# Minibinder variants against a bacterial LuxR family transcriptional regulator

Target sequence: MVSEKPIRLVIADDNPRIRSQIRRALEEGGCDVCAEGASADDAVALTREHRPDVALLDIHMPGNGISAAQRISRGSPQTAVVMLTQSTEDDDLFDSLRAGASGYLLKGADPATLAGTLRGVLLGEAAMPPALVMRVMQEFRGPSRRKFLRKSAAADKLSAREWEVMEMLSQGLSTDEVGKRMFVSPTTVRVHVSSVLRKLRVKDRESALRLLGGDAQD

Starting binder: SDEEFAKEAYKYMINQLKKYGQKELEELLKEVFSEDNLKKALKEVEELRKKGKKLTYLNLLVIAIMEYRR

The predicted pose of the binder on its target:
């Protein structure tokens, strides 16, 4: 049984179909959806007005969901901020954590589990898929992680996927090996490399690796 | 207590890493949650609680990692 106190929450997502699905699942799980918004400004204003236990924020909504997370974390620190995302591969994952987000949920997760997960947040548990724990730890592992965390301005232009591709190539993996580890074709890996070359304005992979990782090999 | 919170967070996260067979990351998490580093991280946790911040295991992980990087 049995939470006797409903979790109060605000939802912000600019897709009305997604908002309705999430609201329905949460209400069926015994939560109280106090309000819904479609933008970062909505999320901040509604959180201040309703003082919910949780603010569920889409990363990619008008006004920037990460900006809303930061503003809520600063102005309404008792509200847990949980980001809704379609993928753990989102480039904005780490910016959300730095902004003060208390957790991440995948929109594709079973809707029946949402209310239980949010109750775990209020008990201090991570509102985070198990695979996301691994992804966060991989971002912060070892000397390669430390190099990328000290980043040149060039590294800031790359998506998380592009960064992963280049890190593995810097370790000596072939495009076939990178593809196997990322569960994509070698052609997809080459598309990522081409995007990196374009973003860094260099002509070949070796030049990109030198620009990104002068210190990475140490 | 904050020490009890940290112990529970560690158990949750280490179990996730073990489920996926990530021995290297398990060792890193042990370093991040070492006694010396955790004492420093828990000082920041205490300051955030004084400001009213509601903290989750994920918040603790990020604080501890940032302290570890110093």
């Amino acid at each position: 049984m049995v939470s006797e106190k409903p979790i109060r929450l605000v939802i912000a997502d600019d897709n009305p179909r997604i908002r309705s699905q999430i609201r329905r699942a949460l209400e069926e799980g015994g939560c109280d959806v106090c309000a819904e918004g479609a933008s970062a400004d909505d999320a901040v204003a509604l959180t201040r007005e309703h003082r919910p236990d949780v603010a569920l924020l889409d990363i990619h909504m008008p006004g920037n969901g990460i900006s809303a997370a930061q503003r809520i974390s600063r102005g309404s620190p008792q509200t847990a901020v949980v980001m809704l995302t379609q993928s753990t591969e989102d480039d904005d994952l780490f910016d959300s954590l730095r902004a003060g987000a208390s957790g991440y949920l995948l929109k594709g997760a079973d809707p029946a589990t949402l209310a239980g997960t949010l109750r775990g947040v209020l008990l201090g548990e991570a509102a985070m898929p198990p695979a996301l724990v691994m992804r966060v730890m991989q971002e912060f592992r070892g000397p390669s992680r430390r190099k990328f965390l000290r980043k040149s301005a060039a590294a800031d232009k790359l998506s998380a996927r592009e960064w992963e591709v280049m890190e593995m190539l810097s370790q000596g993996l072939s495009t076939d090996e990178v593809g196997k580890r990322m569960f994509v074709s070698p052609t997809t890996v080459r598309v990522h490399v081409s995007s990196v070359l374009r973003k860094l304005r260099v002509k070949d992979r070796e030049s990109a690796l030198r620009l990104l990782g002068g210190d990475a090999q140490d | 207590s904050d020490e009890e919170f940290a112990k529970e967070a560690y158990k949750y996260m280490i179990n996730q890493l073990k489920k996926y067979g990530q021995k290297e990351l398990e060792e890193l998490l042990k370093e991040v949650f070492s006694e010396d580093n955790l004492k420093k991280a828990l000082k920041e946790v205490e300051e955030l609680r004084k400001k009213g911040k509601k903290l989750t295991y994920l918040n603790l992980l990020v604080i501890a990692i940032m302290e570890y990087r110093r």

All structures here were computed, so every effect on binding is a prediction rather than a measurement.

## Round 1: Met13→Phe/Val62→Phe

For Met13→Phe/Val62→Phe, the model expected binding to rise sharply over the starting design. In the binder's first helix, Phe13 kept methionine's contact with target Val133 and added Ala126. In its fourth helix, Phe62 reached target Arg98 as well as Leu97, which valine had already touched. Binder Tyr12 and Leu58 also gained target Ala126, while binder Leu17 left target Val133.

The larger rings plausibly filled the hydrophobic interface better, though neither was tested alone. This variant became the template, the design on which further mutations were made.

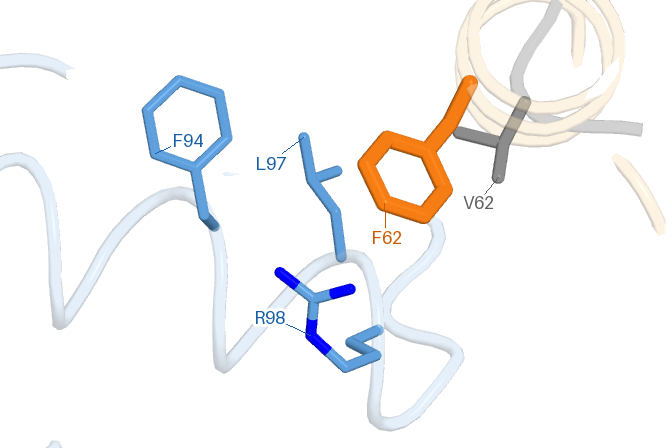
Val62→Phe beside target Phe94, Leu97 and Arg98, with the old side chain gray, the new one orange and target residues blue. Dashes in these pictures mark polar contacts in a single prediction; only those that persist from model to model count as bonds in the text.

## Round 2: Phe13→Pro/Leu25→Tyr

Per the model, Phe13→Pro/Leu25→Tyr probably impaired recognition of the target severely. Pro13 lost target Ala126 and only grazed Val133. In the binder's second helix, Tyr25 gave up leucine's packing against target Met134 and Met137, keeping Gln138 and adding Arg141. Proline tends to disrupt helices, and both mutations shed hydrophobic contacts, so either could have been responsible. The template was unchanged.

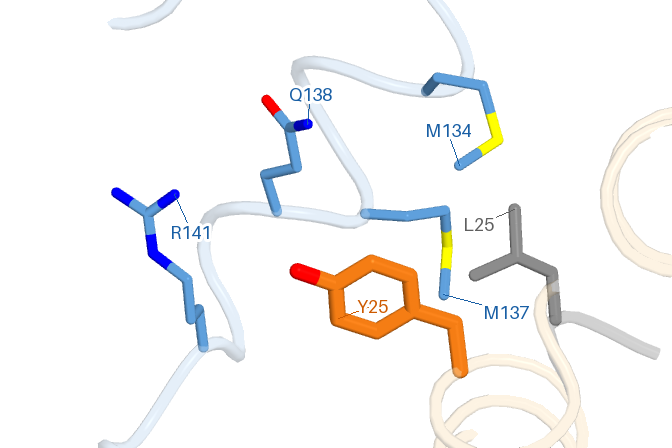
Leu25→Tyr beside target Met134, Met137, Gln138 and Arg141.

## Round 3: Tyr12→Arg/Leu17→Phe

Against the target, the Tyr12→Arg/Leu17→Phe variant was predicted to perform better than the template. Binder Tyr12 had touched target Ala126 and hydrogen-bonded to its backbone, whereas arginine formed a salt bridge with target Glu125. Further along the first helix, Phe17 retained leucine's contacts with target Met134 and Met137 and added Val133. Charge pairing, broader packing or both may have helped, and the pair was carried forward.

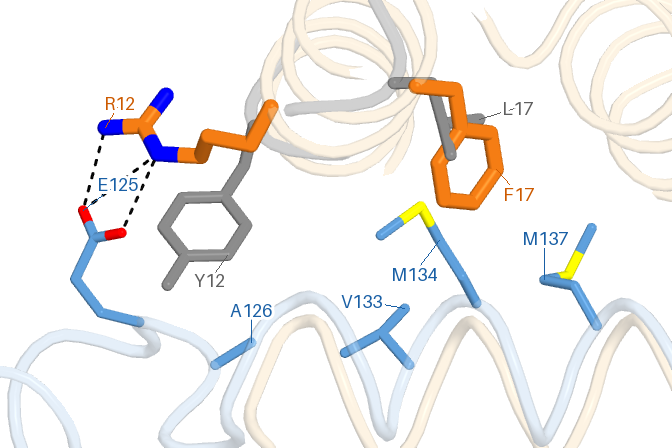
Tyr12→Arg/Leu17→Phe with target Glu125, Ala126, Val133, Met134 and Met137.

## Round 4: Glu24→Leu

Judged against the template, Glu24→Leu conferred greatly diminished predicted binding. Glu24, in the binder's second helix, had lain against target Arg141 in a salt bridge. Leucine cannot pair with that charge and hardly reached the arginine, which also lost contact with binder Leu25. This single mutation suggested that the charge pair mattered, and Glu24 stayed.

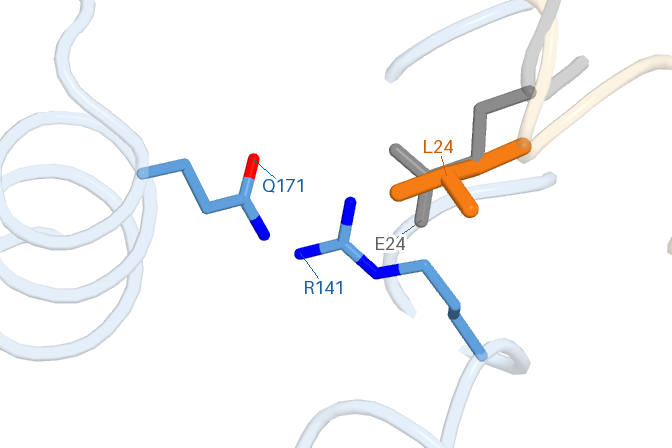
Glu24→Leu with target Arg141 and Gln171.

## Round 5: Asn59→Met/Met66→Arg

In silico, Asn59→Met/Met66→Arg was expected to lower affinity substantially. Asn59, in the binder's fourth helix, had hydrogen-bonded to target Ser102 and the backbone of Gly100 and Ala101. Methionine, lacking the amide, merely rested against Ser102. Binder Met66 had packed against target Phe140, but arginine found no lasting partner. Either loss could explain the result, despite a new contact between binder Tyr68 and target Phe140. Neither mutation was kept.

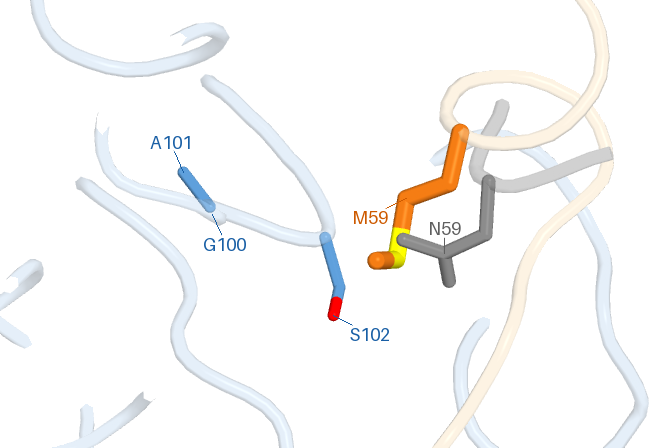
Asn59→Met beside target Gly100, Ala101 and Ser102.

## Round 6: Gln16→Met/Leu58→Phe

The Gln16→Met/Leu58→Phe variant's modelled affinity probably sank below the template's. In the binder's first helix, Met16 added target Val133 to glutamine's contact with Pro130. In the fourth, Phe58 kept target Leu97, Ala126 and Met128 but exchanged Gly103 for Val133 and Val136.

Although other contacts formed, binder Thr56 lost its hydrogen bond to the target Ser102 backbone, and binder Phe13 left target Ala126. The bulkier ring may have displaced its neighbours, but it was not tested separately. The template stood.

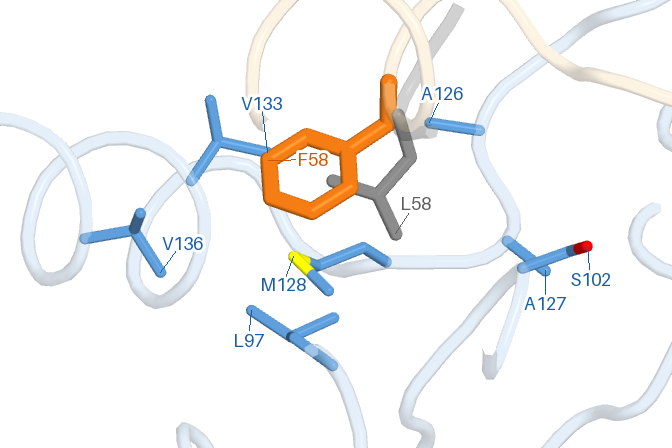
Leu58→Phe among target Leu97, Ala126, Met128, Val133 and Val136.

## Round 7: Phe17→Ala/Tyr57→Ser

For Phe17→Ala/Tyr57→Ser, the model expected binding to fall steeply. Binder Phe17 had covered target Val133, Met134 and Met137, while alanine only brushed Met134. In the binder's fourth helix, Ser57 kept the backbone hydrogen bond with target Gly124 and added one to the Ala126 backbone, but lost tyrosine's packing against Gly124 and Glu125. The new bond apparently could not offset the missing aromatic surface, and the variant was dropped.

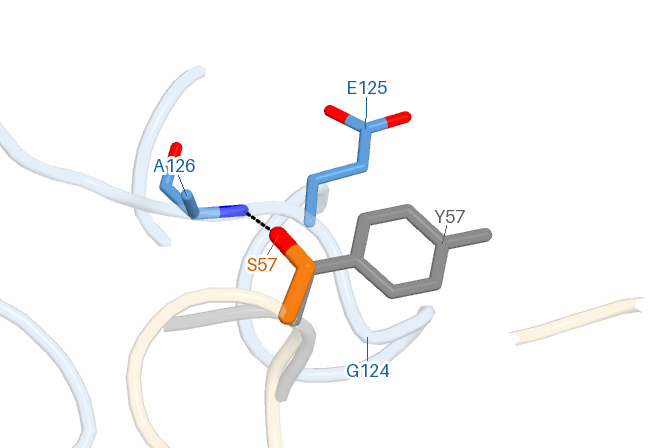
Tyr57→Ser beside target Gly124, Glu125 and Ala126.

## Round 8: Glu24→Asp/Leu61→Lys

Per the model, Glu24→Asp/Leu61→Lys probably weakened recognition of the target greatly. No reliable bound arrangement emerged, leaving only the old contacts to interpret. The shorter aspartate may have strained binder Glu24's salt bridge with target Arg141. Lysine would have put a charge where Leu61, in the binder's fourth helix, met hydrophobic target Met137. The effects could not be separated, and the template remained.

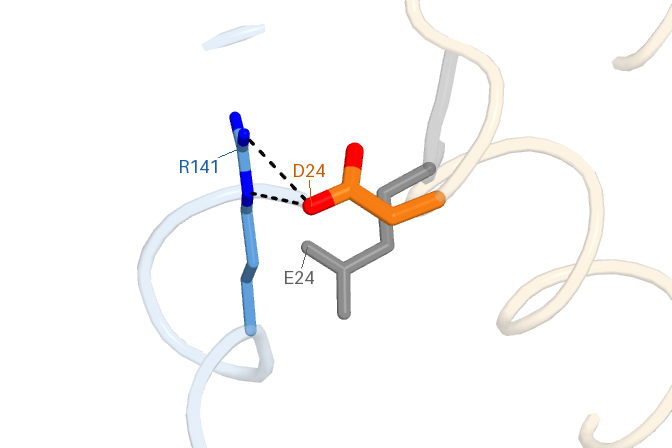
Glu24→Asp with target Arg141.

## Round 9: Phe62→Asp

Against the target, the Phe62→Asp variant was predicted to perform far worse than the template. The binder's ring had lain against target Leu97 and Arg98, and the variant could not be placed with confidence. Aspartate might seem a natural partner for arginine, but the result suggested that this site favored nonpolar bulk over a complementary charge. Phe62 was retained.

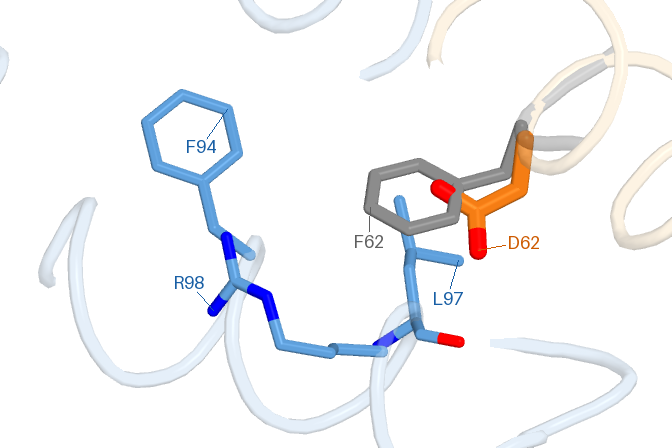
Phe62→Asp laid onto the template's pose, beside target Phe94, Leu97 and Arg98.

## Round 10: Gln22→Tyr/Lys53→Tyr

Compared with the template, Gln22→Tyr/Lys53→Tyr conferred much weaker computed binding. Both positions lay in binder loops. Tyr22 touched target Met134 as glutamine had, whereas Tyr53 traded lysine's hydrogen bond to the target Gly100 backbone for packing against Ser73 and Pro77. Binder Leu25, Leu58 and Asn59 also lost some packing. Disturbed contact with the target's Gly100 loop was one possible cause, and neither tyrosine was adopted.

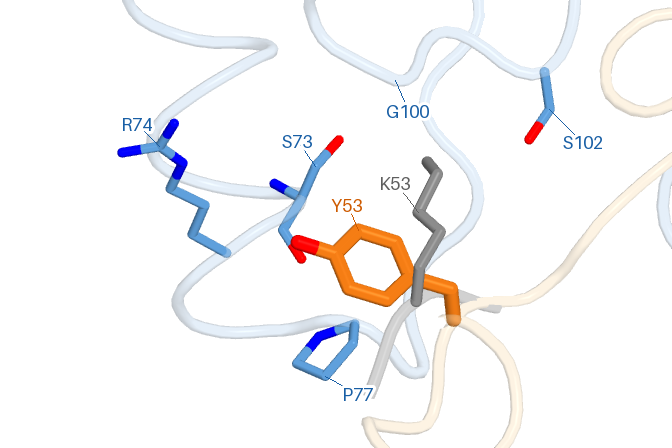
Lys53→Tyr with target Ser73, Arg74, Pro77, Gly100 and Ser102.

## Round 11: Leu58→Arg

In silico, Leu58→Arg was expected to reduce affinity drastically. Binder Leu58 had nestled among target Leu97, Gly103, Ala126 and Met128, and with arginine the model found no convincing complex. A long, charged side chain was presumably costly to bury in such nonpolar surroundings. The template kept leucine.

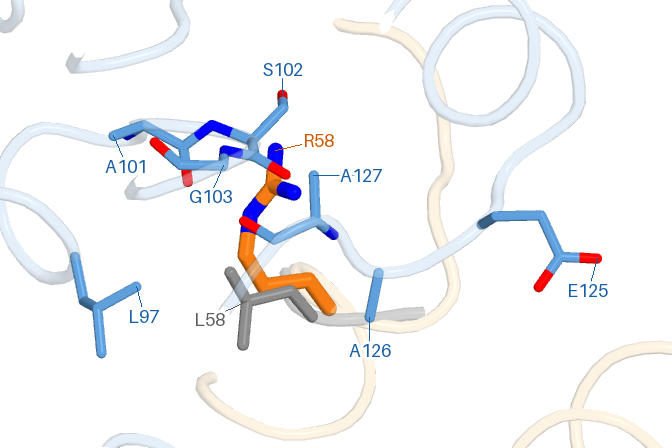
Leu58→Arg laid onto the template's pose, near target Leu97, Ser102, Gly103 and Ala126.

## Round 12: Asn59→Thr

The Asn59→Thr variant's predicted affinity probably fell far below the template's. Threonine scarcely reached target Ser102 and made none of asparagine's hydrogen bonds to Gly100, Ala101 or Ser102. Together with the methionine of round 5, this suggested that the target loop called for the amide's particular reach and bonding geometry, which a short hydroxyl side chain could not supply. Binder Asn59 stayed.

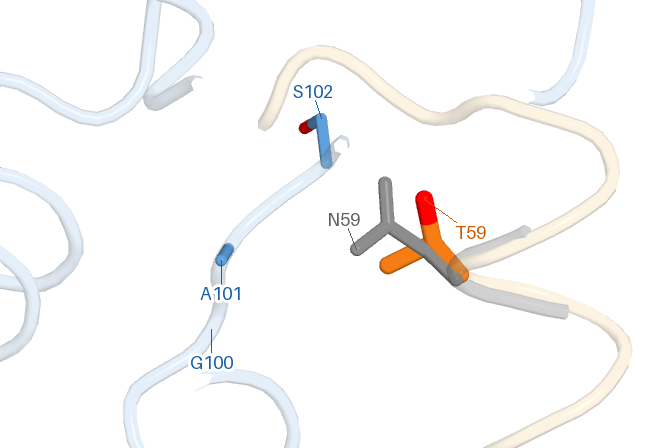
Asn59→Thr beside target Gly100, Ala101 and Ser102.

## Round 13: Ile65→Leu

For Ile65→Leu, the model expected binding to rise. From the binder's fourth helix, both residues packed against target Met137 and Phe140, so the contacts did not explain the gain. Leucine branches further from the backbone and generally suits helices better, which may have improved the fit or steadied the helix. This variant became the template.

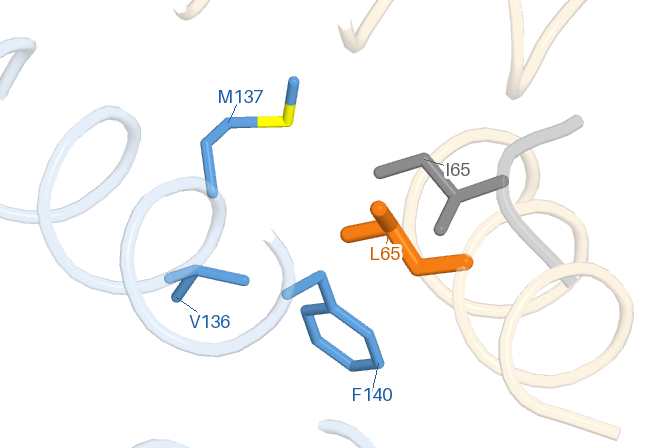
Ile65→Leu beside target Val136, Met137 and Phe140.

## Round 14: Tyr57→Arg/Leu61→Ile

Per the model, Tyr57→Arg/Leu61→Ile probably impaired recognition of the target. Binder Arg57 preserved the backbone hydrogen bond with target Gly124 but, like serine earlier, lost the packing against Gly124 and Glu125. It formed no salt bridge with that glutamate. Binder Ile61 touched target Met137 as leucine had. The missing ring offered a plausible explanation, although isoleucine's branching could also have contributed. Both mutations were set aside.

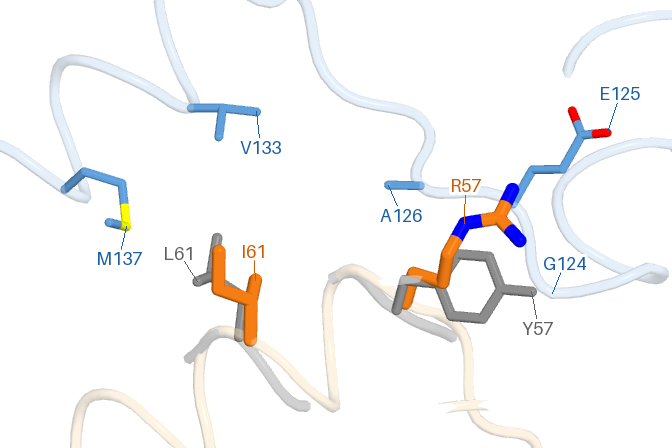
Tyr57→Arg/Leu61→Ile with target Gly124, Glu125, Ala126, Val133 and Met137.

## Round 15: Leu58→Arg/Tyr68→Glu

Against the target, the Leu58→Arg/Tyr68→Glu variant was predicted to fare much worse than the template. Its bound position was uncertain. Binder Tyr68, late in the fourth helix, had only skimmed target Phe140, whereas binder Leu58 had filled the site around target Leu97 and Met128. Leu58→Arg alone had behaved similarly in round 11 and likely sufficed here, leaving the glutamate's effect unknown. The template was unchanged.

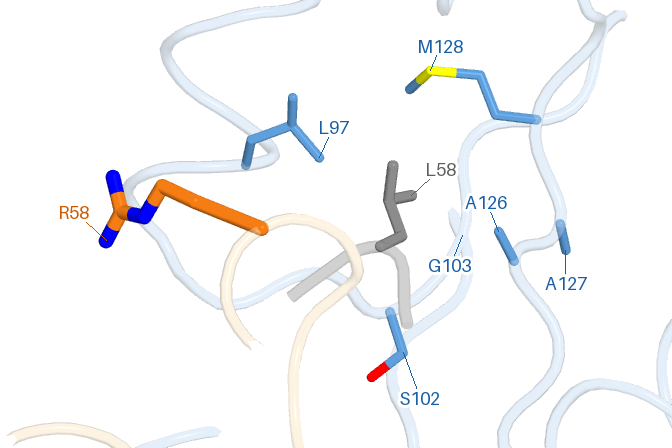
Leu58→Arg laid onto the template's pose, among target Leu97, Gly103, Ala126 and Met128.

## Round 16: Gln16→Leu/Thr56→Ser

Judged against the template, Gln16→Leu/Thr56→Ser conferred essentially no change in predicted binding. Binder Leu16 kept target Pro130 and added Val133. In the loop before the binder's fourth helix, Ser56 preserved the hydrogen bond to the target Ser102 backbone and the contact with Gly124, while trading packing against Val121 for Ser102. Keeping a small hydroxyl side chain may have been enough, though opposing effects could have cancelled. The variant was not carried forward.

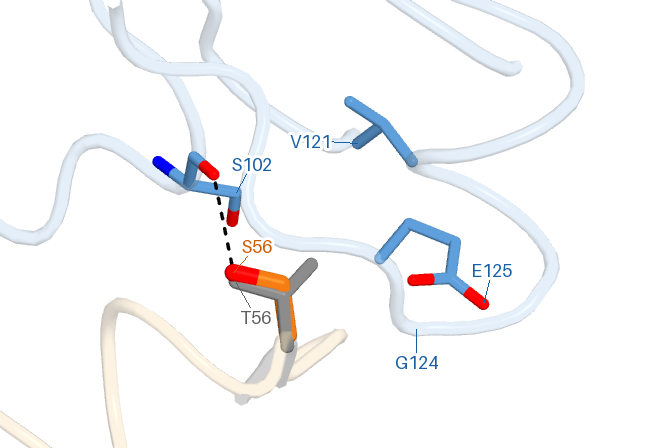
Thr56→Ser beside target Ser102, Val121, Gly124 and Glu125.

## Round 17: Thr56→Tyr

In silico, Thr56→Tyr was expected to lower affinity sharply. Tyrosine spread across target Ala80, Ser102, Val121 and Leu122, but lost threonine's hydrogen bond to the Ser102 backbone. Binder Tyr57 also lost its backbone bond with target Gly124, and binder Leu58 left target Ala126. The ring seemed to push this binder segment out of place, and Thr56 was kept.

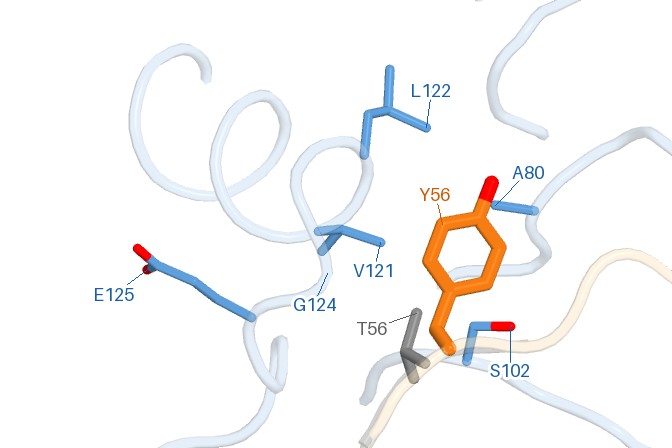
Thr56→Tyr among target Ala80, Ser102, Val121, Leu122 and Gly124.

## Final design

The round 13 variant ranked best overall, with predicted binding far better than the starting design's. It carried Tyr12→Arg/Met13→Phe/Leu17→Phe/Val62→Phe/Ile65→Leu.

Final binder: SDEEFAKEAYKRFINQFKKYGQKELEELLKEVFSEDNLKKALKEVEELRKKGKKLTYLNLLFIALMEYRR

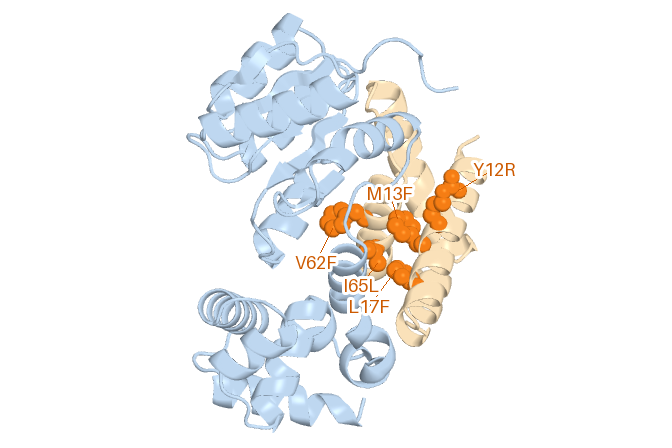
The final complex, with the target pale blue, the binder pale orange and side chains that differ from the start as orange spheres.

## What this target wants from a binder

The predictions favored hydrophobic coverage of the target helix bearing Val133, Met134, Met137 and Phe140, supplied by binder Phe13, Phe17, Leu25, Leu61 and Leu65. Beside target Leu97, they favored leucine at binder position 58 and phenylalanine at 62. Support for positions 13, 17, 25 and 61 came only from paired mutations.

Along the target's loops, they favored precise hydrogen bonding through an amide at binder position 59 and a small hydroxyl side chain at 56. Binder Tyr57 appeared useful for covering target Gly124 and Glu125. Complementary charges completed the interface, with binder Glu24 facing target Arg141 and, less certainly, binder Arg12 facing target Glu125.

The predictions argued against arginine at binder position 58, aspartate at 62, bulk at 56, and probably proline at 13 or removal of the rings at 17 and 57. Extra packing was generally a poor trade when it cost hydrogen bonds to the target loop from Gly100 to Ser102.